# Fitting a minibinder to an iron-sulfur cluster assembly protein

A leucine sits in a loop at the binding site, offering its nonpolar side chain to a partner. It belongs to the target, an iron-sulfur cluster assembly accessory protein from Ectothiorhodospiraceae, and the partner is a 64-residue minibinder. Every structure and binding effect described here is computed, not measured.

Target sequence: MNTTAIESSTPTSSAQVPEADRVRATDKATRHILKQMESDPSAIGFRLEVKRTGCSGWMYVVDLVREARDDDMIFGVGGGLDIYVDEKSFSFVHGTEIDFVSEGLTRQLVFNNPNVTAECGCGESFSI

Starting binder: SPNYYLWPKGLKAMQREMMREMRKAGVPDSEIEKHLKKVMDIYAVNPRAGMEEFERILERYRRQ

Predicted structure:
């Protein structure tokens, strides 16, 4: 067995993602997510996913990550925060910047996704 | 298929319903904003944990 086979282990698929296609987060979002992770010592990162919605569209689904999946792409965004995106979701969210808005009672993540062509105004429930 | 990214539509409606449920459970008006802000901070990152916190608030006041 040739020891140079170790060197043929390329960086993770996220390491070769062009900058414009990387999933990113603002400092505000990063700090907020890291703060919420403090209450879950098993958390290793933050997952951004998309799920099909019954209104003929997609919705963002978020969660804390305890274990990586085989098809995860992992994006370091600063502060030691890793954002996990599975392969399927990446085709929808590449290039997204995650922000956090905190004004009055408005306290939410905002997903600035360059791929969105339309947003449905119909109501839907957020499933966990 | 059309690729609509729906930020959870009705987040404001969800917040209004949470405030209504807190009032019905007996949460004093002076405490509602504080509780809602805490719930939403958790919910933004971990929706299950956020909903669990909301239910704990309701149970706390209903038992009083």
């Amino acid at each position: 067995m040739n020891t140079t086979a170790i060197e043929s282990s390329t960086p993770t698929s996220s390491a070769q993602v062009p900058e414009a296609d990387r999933v990113r987060a603002t400092d505000k979002a990063t700090r907020h997510i890291l703060k919420q992770m403090e209450s879950d010592p098993s958390a290793i990162g933050f997952r951004l996913e998309v799920k099909r919605t019954g209104c003929s569209g997609w919705m963002y689904v978020v969660d804390l990550v305890r274990e990586a999946r085989d098809d995860d792409m992992i994006f370091g965004v600063g502060g030691g925060l890793d954002i996990y995106v599975d392969e399927k979701s990446f085709s929808f969210v590449h290039g997204t910047e995650i922000d956090f808005v905190s004004e009055g009672l408005t306290r939410q993540l905002v997903f600035n996704n360059p791929n969105v062509t339309a947003e449905c105004g119909c109501g839907e429930s957020f499933s966990i | 298929s059309p690729n609509y990214y729906l930020w959870p539509k009705g987040l404001k409606a969800m917040q209004r319903e949470m405030m209504r449920e807190m009032r019905k459970a007996g949460v004093p008006d002076s405490e509602i904003e504080k509780h809602l802000k805490k719930v939403m901070d958790i919910y933004a990152v971990n929706p299950r944990a956020g909903m669990e916190e909301f239910e704990r608030i309701l149970e706390r006041y209903r038992r009083q």

Each round makes one swap in the binder and compares the variant with the running best, which is initially the starting design.

## Round 1: Y5H

Problem: Should Y5H, in a binder loop, be considered a downgrade from the running best?

Solution: Yes, a large predicted downgrade. The binder's Tyr5 rests against the target's Tyr60, whereas the histidine variant cannot be placed reliably on the target. A smaller, more polar ring may be a poor substitute in this aromatic pairing. Tyr5 stays.

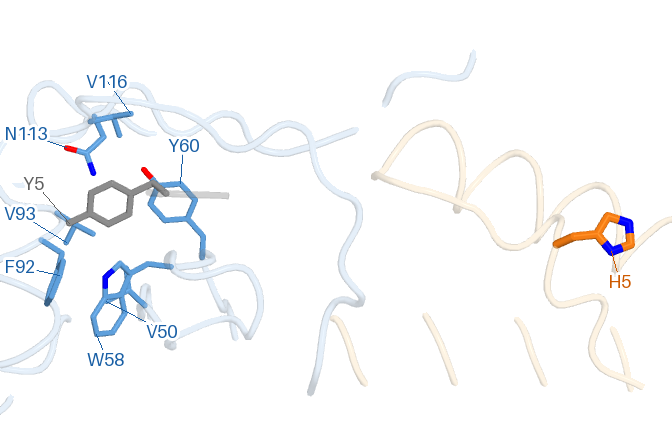
Y5H laid onto the earlier pose, with the old side chain gray, the new one orange and target residues, including Trp58, Tyr60 and Phe92, blue. Only one of the repeated predictions is pictured each time, with dashes for its possible hydrogen bonds; the description keeps to bonds found in a majority of the models.

## Round 2: A44L

Problem: Would you keep or drop A44L, in the binder's second helix?

Solution: Drop it; predicted binding suffers badly. The binder's Ala44 lies against the target's Gln108, and with leucine no dependable complex emerges. Perhaps the space that holds a methyl group cannot take a larger side chain.

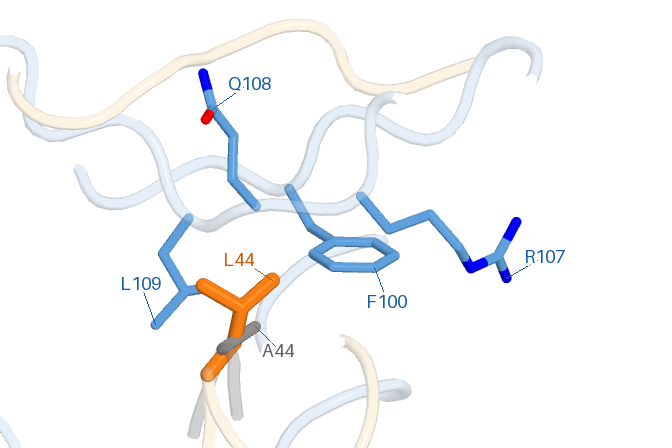
A44L laid onto the earlier pose, with target residues Phe100, Arg107, Gln108 and Leu109.

## Round 3: Y5S

Problem: Does Y5S weaken binding?

Solution: Yes, it is predicted to. Serine keeps a hydroxyl but lacks the ring that meets the target's Tyr60, and the binder's placement becomes uncertain. Together with histidine, this suggests that the position needs a large aromatic surface. The starting design remains the running best.

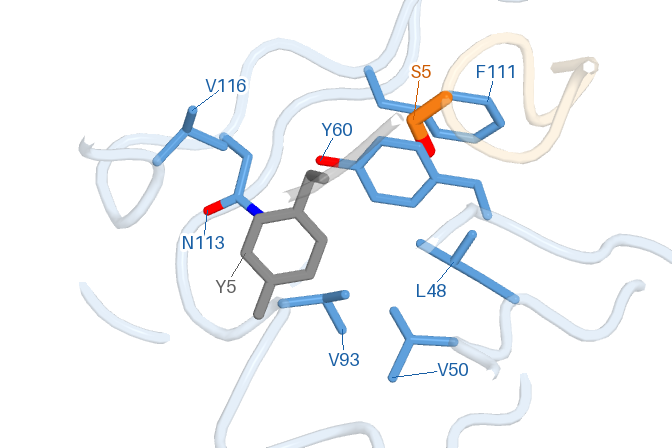
Y5S laid onto the earlier pose, with target residues including Val50, Tyr60 and Phe111.

## Round 4: N46S

Problem: What's the verdict on N46S, in the loop between the binder's second and third helices?

Solution: Favourable: modelled binding improves. Asparagine leans on the target's Leu64, while serine sits against the target's Asp63 and hydrogen-bonds to it. A short hydroxyl side chain suits a nearby carboxylate, though the binder also shifts position, so that bond may be only part of the reason. N46S is carried forward.

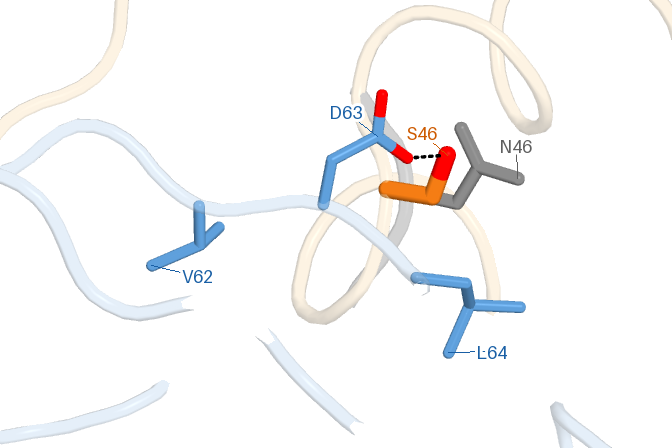
N46S with target residues Val62, Asp63 and Leu64.

## Round 5: W7S

Problem: Tighter or looser binding after W7S, in the binder's opening loop?

Solution: Tighter, by prediction. The binder's Trp7 has no consistent partner, but serine nestles against the target's Gly123 and Glu124, with backbone and side-chain hydrogen bonds to the glutamate. The binder's Tyr5 also gains a backbone hydrogen bond with the target's Tyr60 and packing against both Tyr60 and Phe111.

The binder's Leu6 and Lys37 lose their packing against the target's Met59 and Arg107, respectively. On balance, a small polar residue seems to let the loop settle closer. W7S joins the running best.

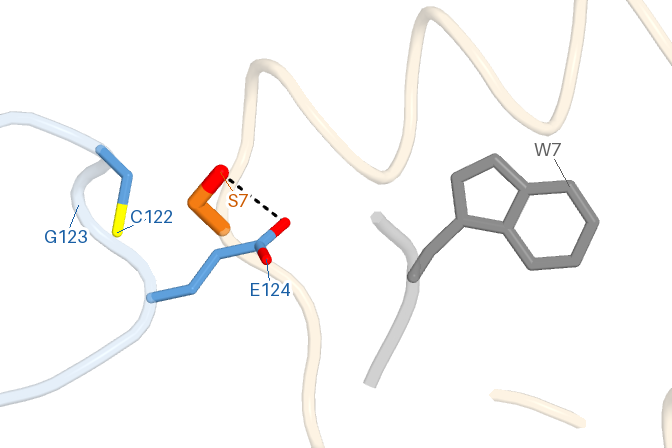
W7S, with the old binder laid onto the new pose, beside target residues Cys122, Gly123 and Glu124.

## Round 6: V45H

Problem: Can you tell whether V45H, at the end of the binder's second helix, damages the interface?

Solution: Yes, binding is expected to suffer greatly. Valine sits among the target's Ile33, Gln36, Phe46 and Leu64, and the histidine variant finds no convincing way to dock. This mostly nonpolar pocket probably disfavors a larger, polar ring. Val45 stays.

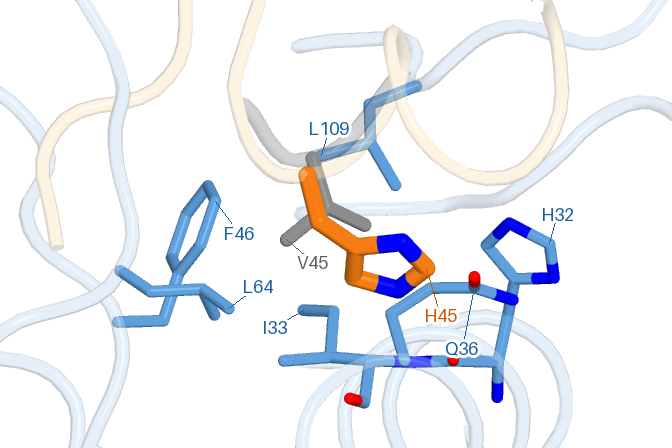
V45H laid onto the earlier pose, with target residues including Ile33, Gln36, Phe46 and Leu64.

## Round 7: P47I

Problem: Is P47I, at the start of the binder's third helix, a downgrade from the running best?

Solution: Yes, a predicted downgrade. Both residues touch the target's Val62. Elsewhere, the binder's Tyr4 leaves the target's Val61, and its Tyr5 replaces its Ala44 against the target's Gln108. Proline's rigid ring may help set the angle of the helix, which isoleucine would do less well. Pro47 stays.

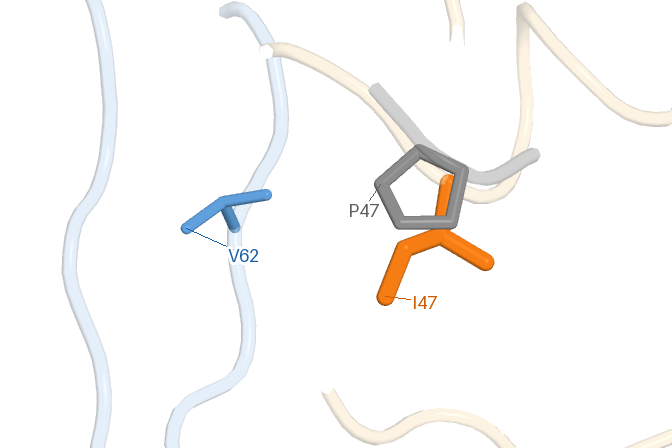
P47I with target residue Val62.

## Round 8: K37L

Problem: Would you keep or drop K37L, in the binder's second helix?

Solution: Keep it; computed binding improves. Lysine touches the target's loop leucine, Leu105, but brings a positive charge near the target's Arg107. Leucine preserves the packing and presumably relieves the repulsion.

The binder also gains hydrogen bonds from Tyr4 to the backbone of the target's Arg52, and from the Leu6 backbone to the target's Gln108. That glutamine now packs against the binder's Tyr5 instead of Ala44. K37L is carried forward with N46S and W7S.

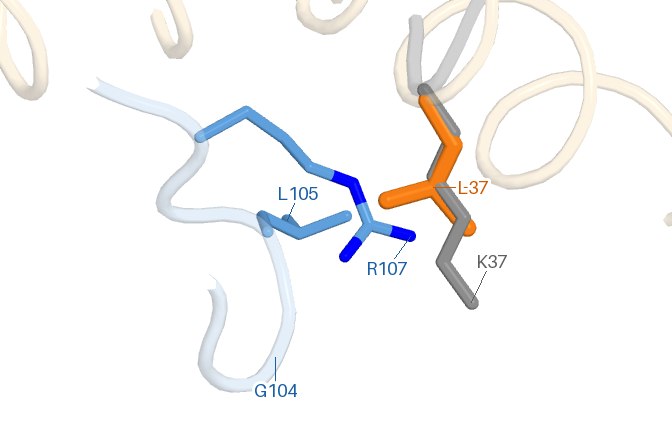
K37L with target residues Gly104, Leu105 and Arg107.

## Round 9: V45L

Problem: Does V45L weaken binding?

Solution: Yes, sharply, in the prediction. Leucine still meets the target's Ile33, Gln36 and Phe46, but trades Leu64 for His32 and Leu109. Despite some new contacts elsewhere, the binder's Leu6 and Ser7 lose their backbone hydrogen bonds to the target's Gln108 and Glu124. Since leucine is also nonpolar, size or shape is the likely problem. Val45 stays.

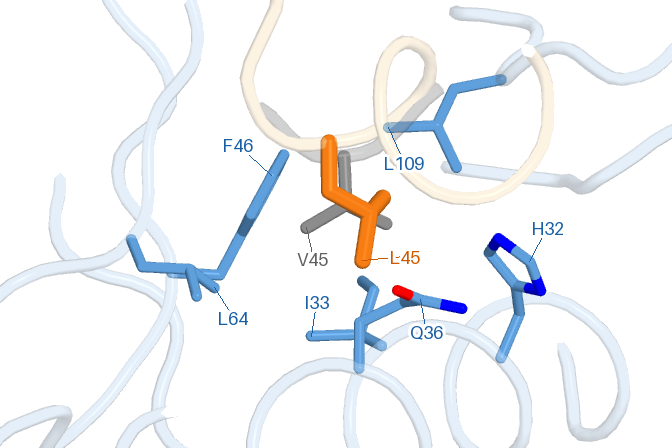
V45L with target residues His32, Ile33, Gln36, Phe46, Leu64 and Leu109.

## Round 10: A44F

Problem: What's the verdict on A44F?

Solution: Unfavourable, with much weaker predicted binding. The binder's Ala44 now only grazes the target, while phenylalanine presses on the target's Arg107 and Gln108. The binder's opening loop changes partners, with Tyr4 leaving the target's Arg52, Met59 and Val61 for Gln108 and Val110. As with leucine, bulk here seems to disturb the fit, so light contact need not mean spare room. Ala44 stays.

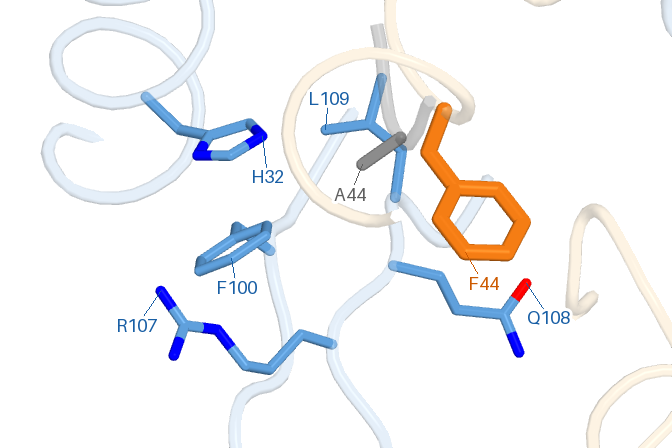
A44F with target residues His32, Phe100, Arg107, Gln108 and Leu109.

## Round 11: I42R

Problem: Tighter or looser binding after I42R, in the binder's second helix?

Solution: Neither, really, as modelled. Isoleucine just brushes the target's Gln36, and arginine reaches the target's Ser39 with a hydrogen bond. Losses may offset this: the binder's Ser7 gives up a hydrogen bond to the backbone of the target's Cys122, and its Val45 parts from the target's Leu64. The swap is not adopted.

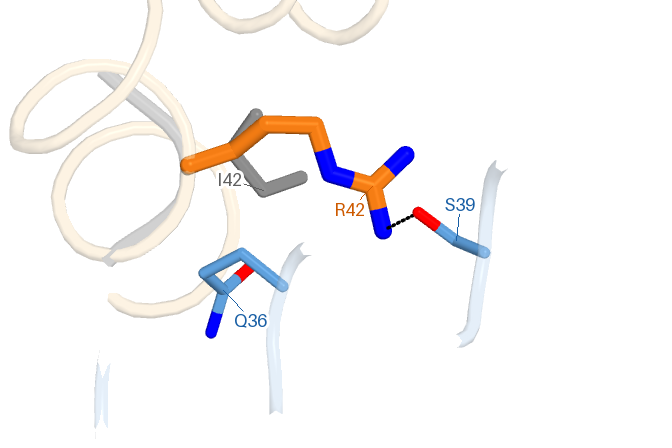
I42R with target residues Gln36 and Ser39.

## Round 12: E33D

Problem: Can you tell whether E33D, in the binder's second helix, damages the interface?

Solution: No, binding is expected to hold. Both acids lie against the target's Leu105, and no other contact changes. The extra methylene of glutamate apparently matters little. The running best keeps Glu33.

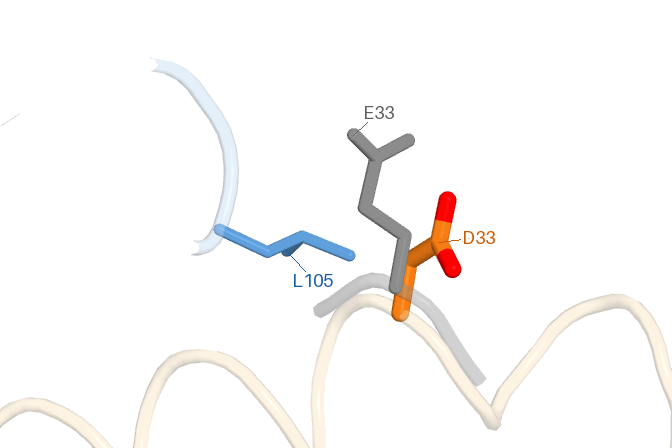
E33D with target residue Leu105.

## Round 13: Q15L

Problem: Should Q15L, in the binder's first helix, count as a downgrade?

Solution: No, it is predicted to be essentially a lateral move. Glutamine hydrogen-bonds to the backbone of the target's Leu105, while leucine packs against that residue and Thr106. The binder's Leu11 and Lys12 also reach this threonine, though its Glu33 loses contact. Added packing plausibly balances the missing hydrogen bond. Gln15 stays.

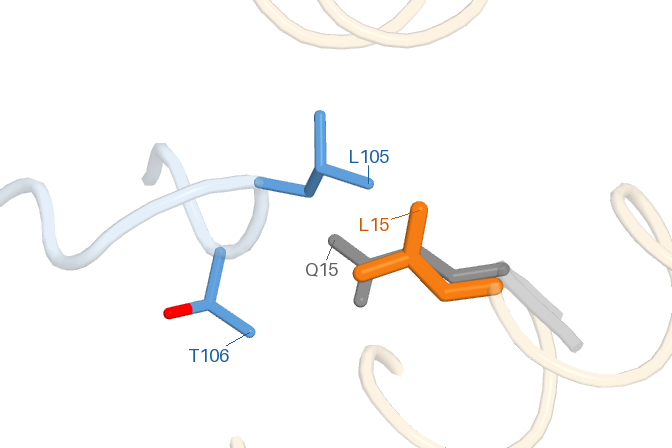
Q15L with target residues Leu105 and Thr106.

## Round 14: S46M

Problem: Would you keep or drop S46M?

Solution: Drop it; modelled binding suffers. Methionine exchanges serine's hydrogen bond to the target's Asp63 for packing against Gln36 and Leu64. Farther away, the binder's Tyr4 and Tyr5 lose their hydrogen bonds to the target's backbone. With asparagine also ranked below serine, this position appears to favor a small partner for the aspartate.

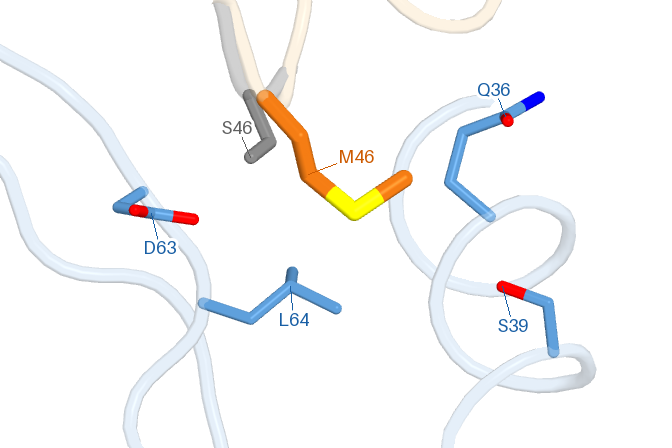
S46M with target residues Gln36, Ser39, Asp63 and Leu64.

## Round 15: D41W

Problem: Does D41W, in the binder's second helix, weaken binding?

Solution: Yes, the computed loss is large. The binder's Asp41 forms a salt bridge with the target's Arg107 and a backbone hydrogen bond to the target's His32. Tryptophan touches both, and the target's Lys35 too, but makes neither bond. More surface seems a poor exchange for these polar links, so Asp41 stays.

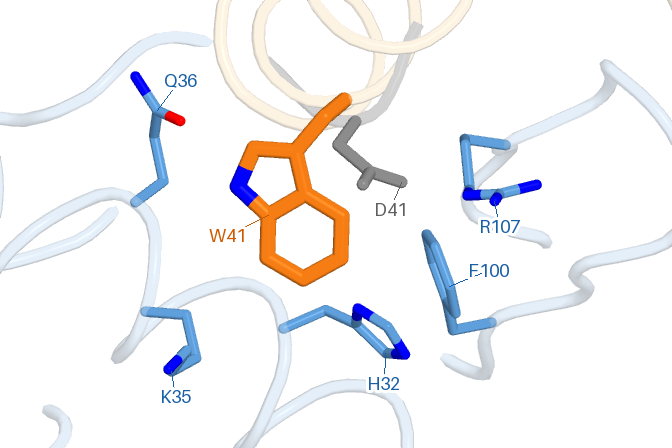
D41W with target residues including His32, Lys35 and Arg107.

## Round 16: V45F

Problem: What's the verdict on V45F?

Solution: Unfavourable, with far weaker binding predicted. Valine's fit among the target's Ile33, Gln36, Phe46 and Leu64 gives way to a complex too uncertain to interpret. Histidine, leucine and phenylalanine are all larger than valine, which points to a tight size limit. Val45 stays.

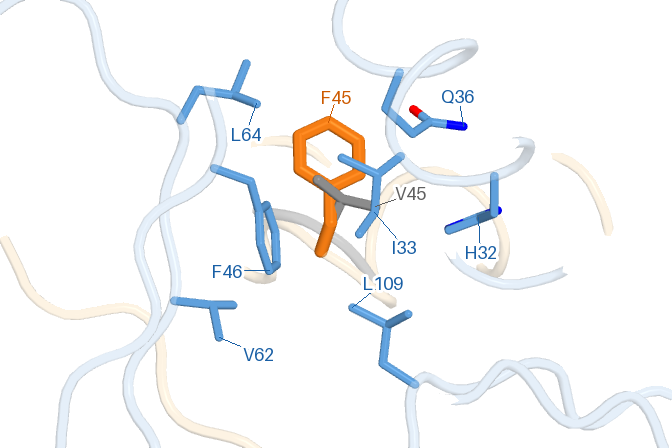
V45F laid onto the earlier pose, with target residues including Ile33, Gln36, Phe46 and Leu64.

## Round 17: Y4A

Problem: Tighter or looser binding after Y4A, in the binder's opening loop?

Solution: Neither, by prediction. Tyrosine hydrogen-bonds to the backbone of the target's Arg52 and lies across its Thr53, Met59 and Val61. Alanine retains only the methionine contact. The contacts do not explain why this costs so little. The running best is unchanged.

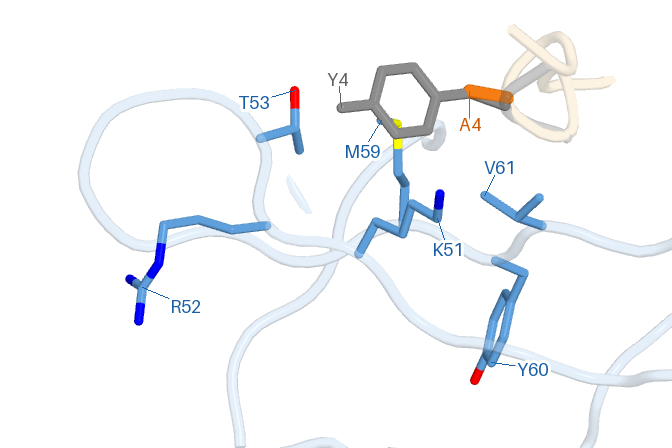
Y4A with target residues including Arg52, Thr53, Met59 and Val61.

## What this target wants

The overall best design carries W7S/K37L/N46S. It is predicted to bind far better than the start, and its interface is modelled with confidence.

Final binder: SPNYYLSPKGLKAMQREMMREMRKAGVPDSEIEKHLLKVMDIYAVSPRAGMEEFERILERYRRQ

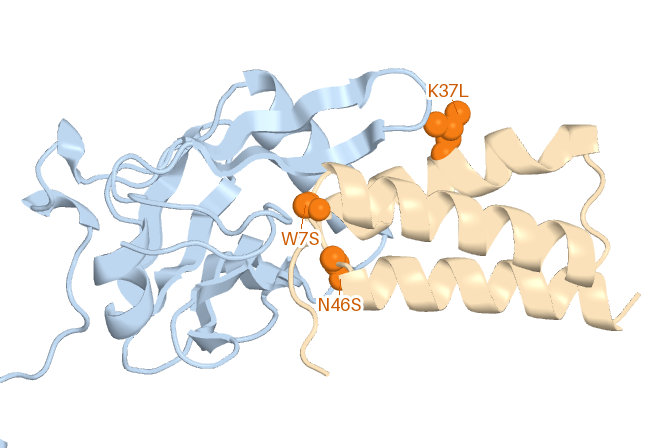
The final complex, with the target pale blue, the binder pale orange and the side chains changed by W7S/K37L/N46S as orange spheres.

The predictions favor a binder anchored by an aromatic Tyr5 against the target's Tyr60 and Phe111, an acidic Asp41 paired with the target's Arg107, and a compact Val45 in the pocket around the target's Ile33 and Phe46. Nearby, they favor a small alanine at binder position 44 and proline at 47. Serines at binder positions 7 and 46 suit the target's Glu124 and Asp63, while leucine at 37 offers the target's Leu105 an uncharged partner.

Binder positions 4, 15, 33 and 42 look more forgiving, though each is tested with only one alternative. The predictions argue against added bulk at binder positions 44 and 45, large residues at 7 and 46, losing the tyrosine at 5 or the acid at 41, and a positive charge beside the target's Arg107.